Researcher: The target is a putative 2'-deoxynucleoside 5'-phosphate N-hydrolase 1 from the Patescibacteria group: MNKDIKIYFAGSIRGAEADRKNYLRIIKELKKRYIVLTEHVGNEKMLHKEKKLTDKEIESRDMRWLKEADFVVAEITSPSHGVGIELNESKHQKKPILCIHKNNDKKISAMISGCDDFFVASYTNIDDAISHVESFVKKNQ

The starting nanobody, numbered sequentially rather than by an antibody scheme, is: QVQLQESGGGLVQPGGSLRLSCAASGSISDLGNVGWYRQPPGKQREWVATINRGGRTLYADSVKGRFAISRDNAKNTVYLQMNDLKPEDTAVYYCNAYRGGERSWGQGTQVTVSS

Co-folded model of the target and the binder:
Amino acid sequence: MNKDIKIYFAGSIRGAEADRKNYLRIIKELKKRYIVLTEHVGNEKMLHKEKKLTDKEIESRDMRWLKEADFVVAEITSPSHGVGIELNESKHQKKPILCIHKNNDKKISAMISGCDDFFVASYTNIDDAISHVESFVKKNQ
Amino acid sequence: QVQLQESGGGLVQPGGSLRLSCAASGSISDLGNVGWYRQPPGKQREWVATINRGGRTLYADSVKGRFAISRDNAKNTVYLQMNDLKPEDTAVYYCNAYRGGERSWGQGTQVTVSS
């Protein structure tokens, strides 16, 4: 059942290395249960392959994946223009949206925390992040 | 900056109930998501439940069916109703919320489940 569920995972590709390591760990755990359309996020080898794509090809691929997705999960610890665009597009497509960030002292955008339909949560460790996603998927099936 | 005050913790026997309150300075309708978290003895803080601005709720698997999060705008308070409490629910419980993108935590309230 869960193996047919498609998640678009959004995260800052140009964020801190520690952020990318968290994305990779989260995606690894999610792939045990779901299809993660954006499995390349946080993976340096796959990001290297992305350098061979034009900007239009990247944009078109990501928009197709958003259209395909059943759920959108965004890691918003590090600000990203791309994540912002993906979140807004997902909102317009009426996708269920969960935003997660590390439990730290940094602000997040009021454009995210102020949106009625977004779930926003902090996580302390990877198990906590996965718990958010699991509950979110189950609630919105 | 929002200030949050948790209350309602205490000592309770297994199978018992408690209702935690998270009172906010200002209106809770001005806040983003409100979440309950807990820190068991010797462990990291973990997520328990979330209620978003639209009133939709999420629960960790360990508490689903036993805990209920709600908001009462008239009282500027978010509640966590905890039923069928177990020893493993023993923790300091914290709420958090966002205003202007800034996250605030309460001071915590101790819940102890022991026979």

Where does it sit?

Modeller: It covers the target's F119 to S122 strand, the neighboring loops and the helix bearing H132, S135 and F136. The binder's CDR2 lies by target D116 and F119, CDR3 by H101 and I108, and framework W47 against the helix. All structures and outcomes here are computed, with no experiment behind them.

Researcher: The first trial swaps R99G in CDR3. What happens?

Modeller: Predicted affinity increases, and the swap is kept. Neither arginine nor glycine holds a steady target contact here. Nearby, binder E102 gains a salt bridge to target K107, while binder R53 loses its bridge to target D116. Glycine may let the loop settle differently.

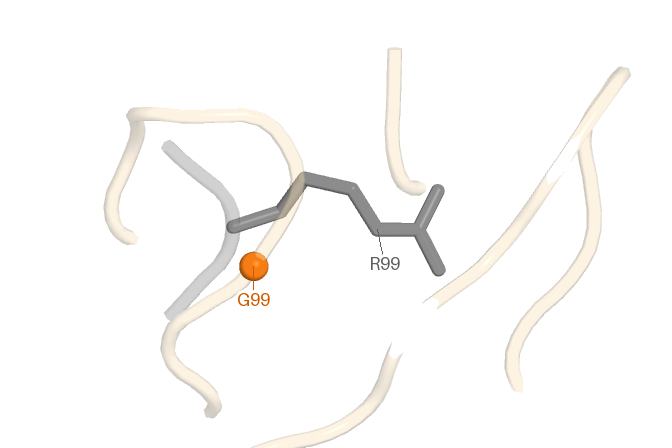
R99G has no target residue near enough to draw; close-ups show the old side chain gray, the new one orange and target residues blue. These views use one predicted model apiece and draw its polar contacts as dashes; only those that persist from model to model count as bonds in the text.

Researcher: What about L58I, in CDR2?

Modeller: It is inferior by the score to the best design so far. Both side chains pack against target F119, F136 and K139, so the contacts don't explain it. Isoleucine branches closer to the backbone, which may fit less comfortably.

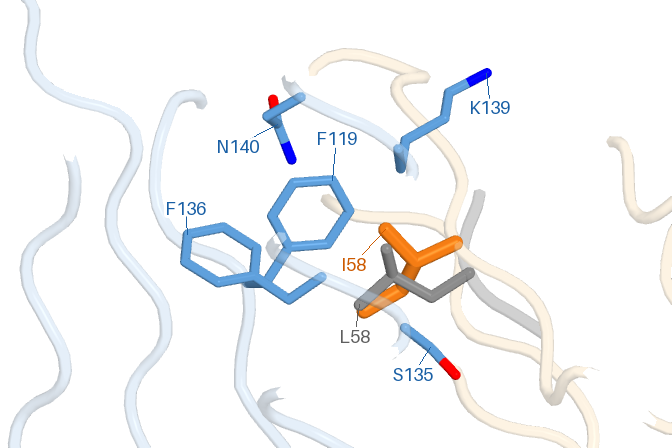
L58I with target F119, S135, F136 and K139.

Researcher: And L58M?

Modeller: The modelled interface deteriorates sharply. Methionine still meets the target's two phenylalanines but loses K139, and binder W47 loses its backbone hydrogen bond to target D128. The longer chain may disturb how the binder rests on the helix.

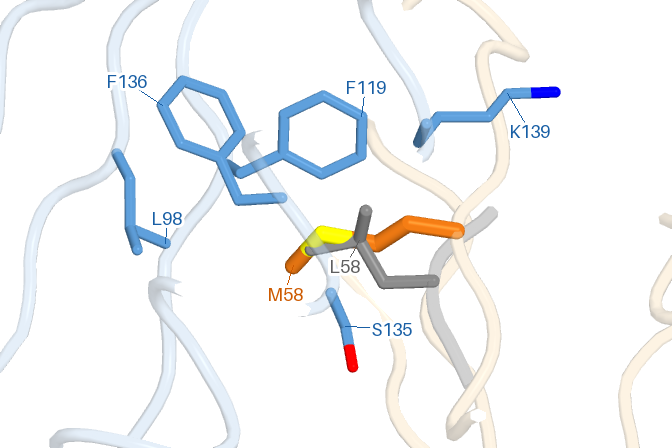
L58M with target F119, F136 and K139.

Researcher: How does R53V, also in CDR2, fare?

Modeller: It is expected to reduce affinity greatly. Valine touches target G114 and D116 as arginine does, but binder G54 loses its backbone hydrogen bond to D116, and binder R56 its bond to target N140. A short hydrophobic group probably suits this polar loop poorly.

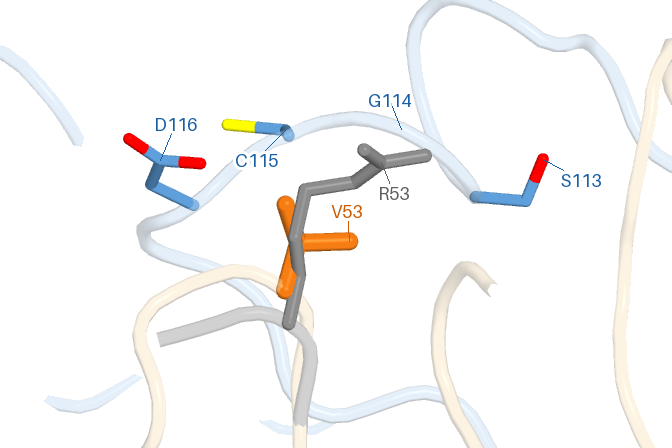
R53V with target S113, G114 and D116.

Researcher: Next door, N52A?

Modeller: That is computed to be strongly unfavorable. Alanine keeps the packing on target F119 but cannot make asparagine's hydrogen bond to the D116 backbone. The same bonds from binder G54 and R56 disappear again, suggesting that asparagine helps position CDR2.

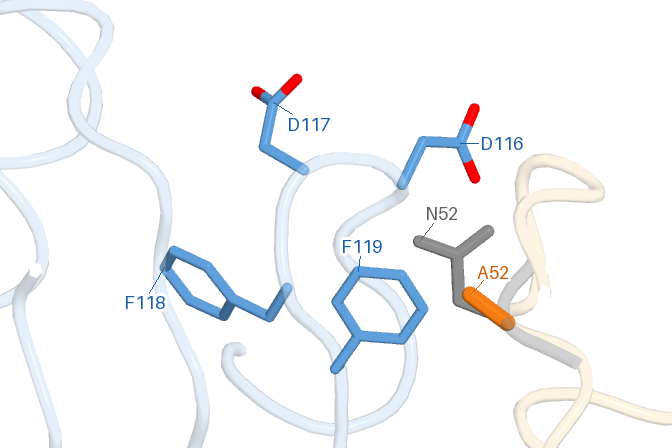
N52A with target D116, F118 and F119.

Researcher: Suppose the swap is R53F.

Modeller: It is far inferior by the score. Arginine lies against target G114 and D116, whereas the phenylalanine design has no reliable placement, so its contacts can't be read. With the valine result, this suggests a preference for a flexible polar side chain.

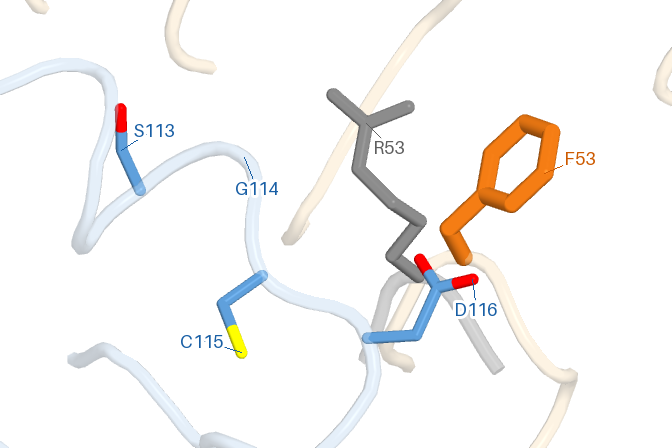
R53F with target S113, G114 and D116.

Researcher: What does R103N do in CDR3?

Modeller: The modelled interface improves, and this becomes the best design so far. Arginine packs on target H101 and I108 and hydrogen-bonds to N104 and K106. Asparagine instead bonds to the target's own N103 and the N104 backbone, and a compact amide plausibly suits that polar loop. Binder W47 also gains packing on target D128 and a hydrogen bond to H132, although binder N52 loses its bond to D116.

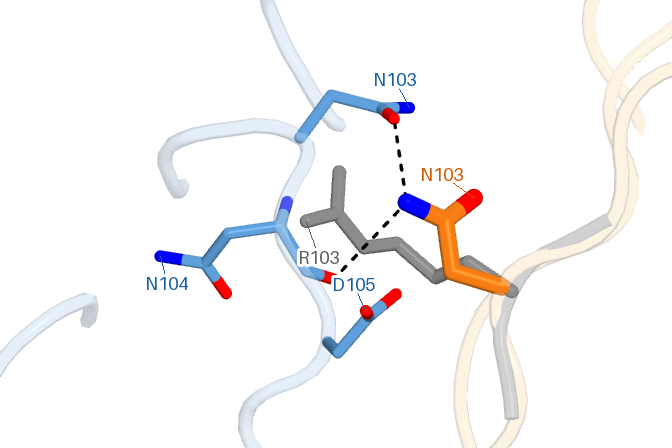
R103N, with the old binder laid onto the new pose, beside target N103, N104 and D105.

Researcher: On that background, N52F?

Modeller: Predicted affinity decreases steeply. Both residues pack on target F119, but with the ring present, binder T50 loses F119, R56 its bond to the D116 backbone and T57 its bond to K139. The ring may crowd CDR2. Since alanine also fares badly, asparagine's size and polarity may both matter.

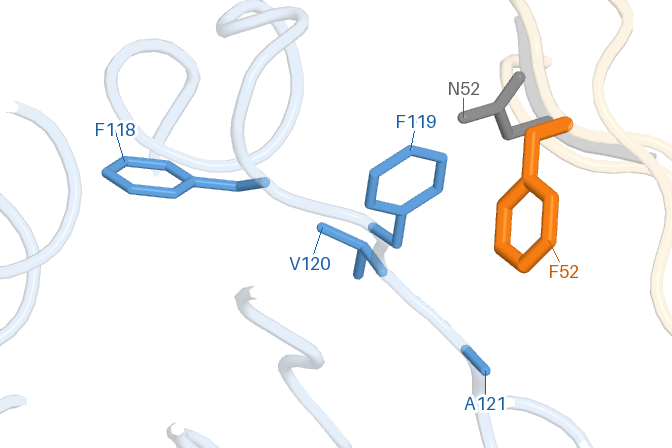
N52F with target F118, F119 and V120.

Researcher: What comes of L58W?

Modeller: It is computed to be highly unfavorable. Leucine now sits among target F119, S135, F136 and K139, while tryptophan leaves the binder without a trustworthy pose. It may simply be too bulky.

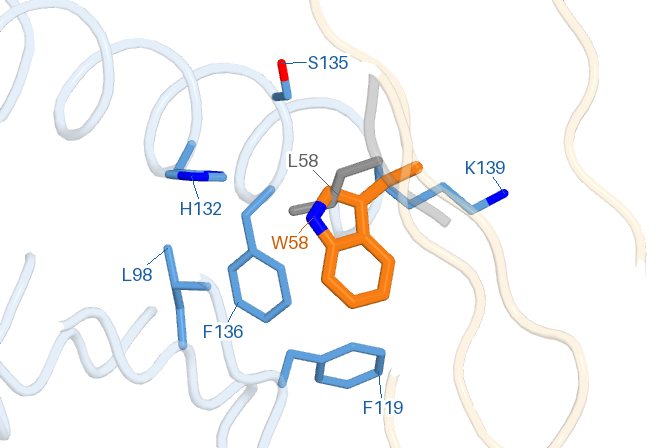
L58W with target F119, S135, F136 and K139.

Researcher: And Y98E, in CDR3?

Modeller: Expect a large drop in predicted affinity. Tyrosine packs on target A121 and S122 and hydrogen-bonds to the V120 backbone. Glutamate gives those up for packing and a hydrogen bond with target H101. That probably cannot repay losing a ring against the strand and placing a charge there.

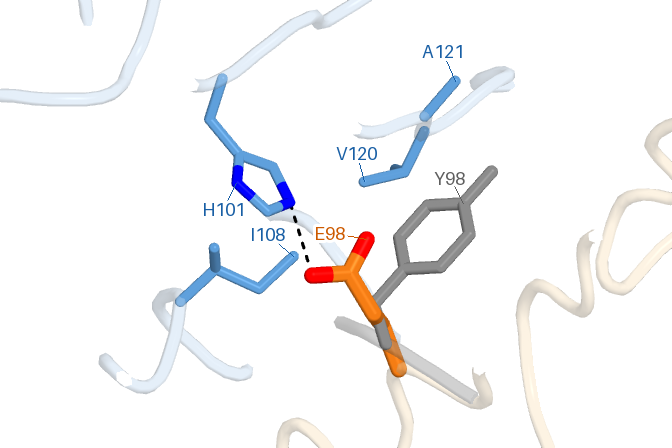
Y98E, with the old binder laid onto the new pose, beside target H101, V120 and A121.

Researcher: What if the binder gets N103D?

Modeller: Predicted affinity decreases. Asparagine's hydrogen bonds to target N103 and N104 vanish, and aspartate only grazes H101 and N103. The pose shifts, and binder W47 loses its recent gains. Aspartate has nearly the same shape but cannot donate a side-chain hydrogen bond, and its charge may be unwelcome near target D105.

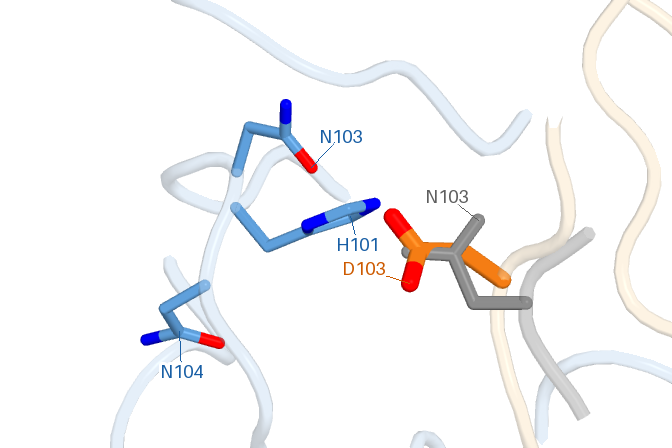
N103D, with the old binder laid onto the new pose, beside target H101, N103 and N104.

Researcher: How about L58F?

Modeller: The modelled interface deteriorates markedly. Phenylalanine touches the same four target residues as leucine, and binder N33 gains contacts along the strand. But binder R45 loses its backbone bond to target N125, and W47 its packing on D128 and bond to H132. Accommodating the ring may cost the framework its fit.

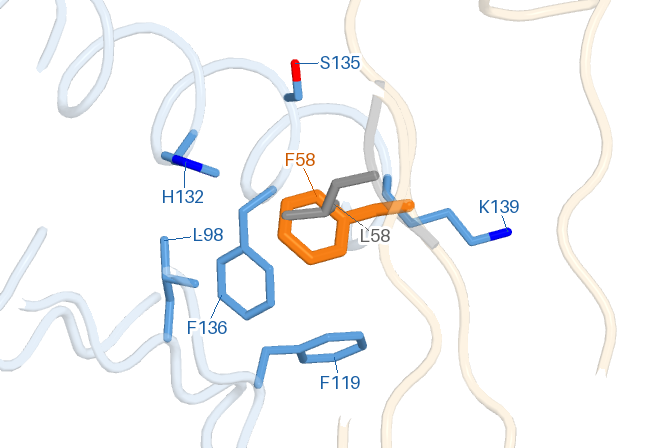
L58F with target F119, H132, S135 and F136.

Researcher: And L58H?

Modeller: By the score it is much inferior. Histidine keeps leucine's partners and adds a hydrogen bond to target S135, yet the bonds from binder W47 to H132 and R56 to D116 are lost. Again, a ring seems to unsettle its neighbors.

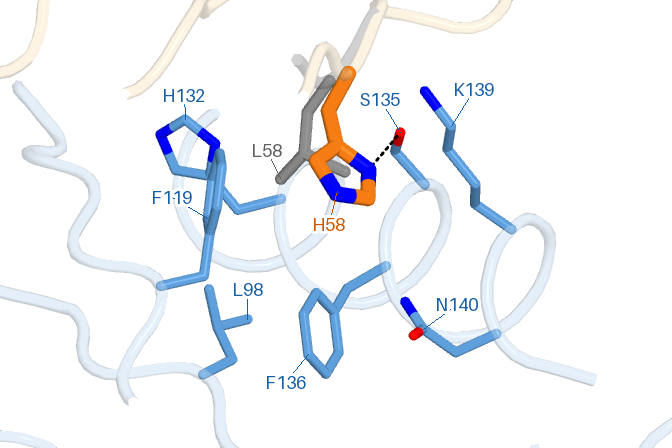
L58H with target F119, S135, F136 and K139.

Researcher: What does L58G give?

Modeller: Predicted affinity is about unchanged, and leucine stays. Glycine only brushes target F119 and S135, and binder W47 loses its bond to H132. The contacts don't explain why this costs so little. Apparently leaving the space empty is easier than filling it with an ill-fitting shape.

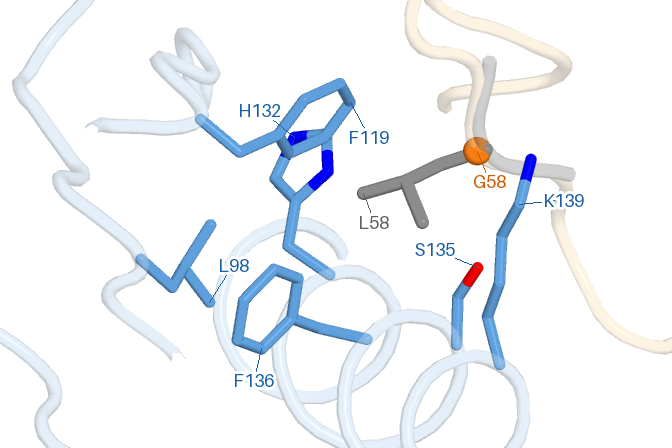
L58G with target F119, S135, F136 and K139.

Researcher: And Y98F?

Modeller: It is expected to enhance affinity, and it is kept. Removing the hydroxyl sacrifices the hydrogen bond to the target's V120 backbone, but the ring now packs on H101 and V120 as well as A121 and S122. Binder N52 takes up a bond to that backbone. Together with the glutamate result, this suggests the spot prefers a nonpolar ring.

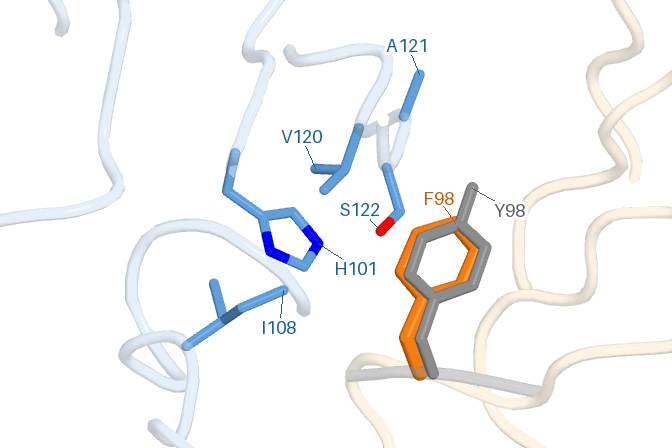
Y98F with target H101, V120, A121 and S122.

Researcher: Which design is best overall?

Modeller: The one combining R99G, R103N and Y98F, which is far superior to the start by the score and has a confidently predicted interface. Its sequence is: QVQLQESGGGLVQPGGSLRLSCAASGSISDLGNVGWYRQPPGKQREWVATINRGGRTLYADSVKGRFAISRDNAKNTVYLQMNDLKPEDTAVYYCNAFGGGENSWGQGTQVTVSS

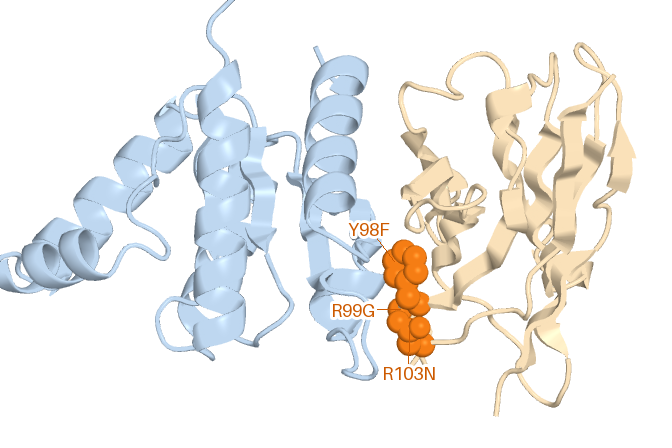
The final complex, with the target pale blue, the binder pale orange and side chains differing from the start as orange spheres.

Researcher: So what does this target want from a binder?

Modeller: In CDR3, the predictions favor phenylalanine at 98 against the target's strand, glycine over arginine at 99, and a neutral amide at 103 to bond with target N103 and N104. In CDR2, they favor N52 beside target F119, R53 by the S113 to D116 stretch, and leucine at 58 between F119 and the helix, though glycine is tolerated there. Binder Y37, R45 and W47 remain untested, but their modelled contacts with target S122, N125 and the helix look worth preserving. The predictions argue against acidic residues at 98 and 103, alanine or phenylalanine at 52, hydrophobic replacements at 53, and rings, methionine or isoleucine at 58.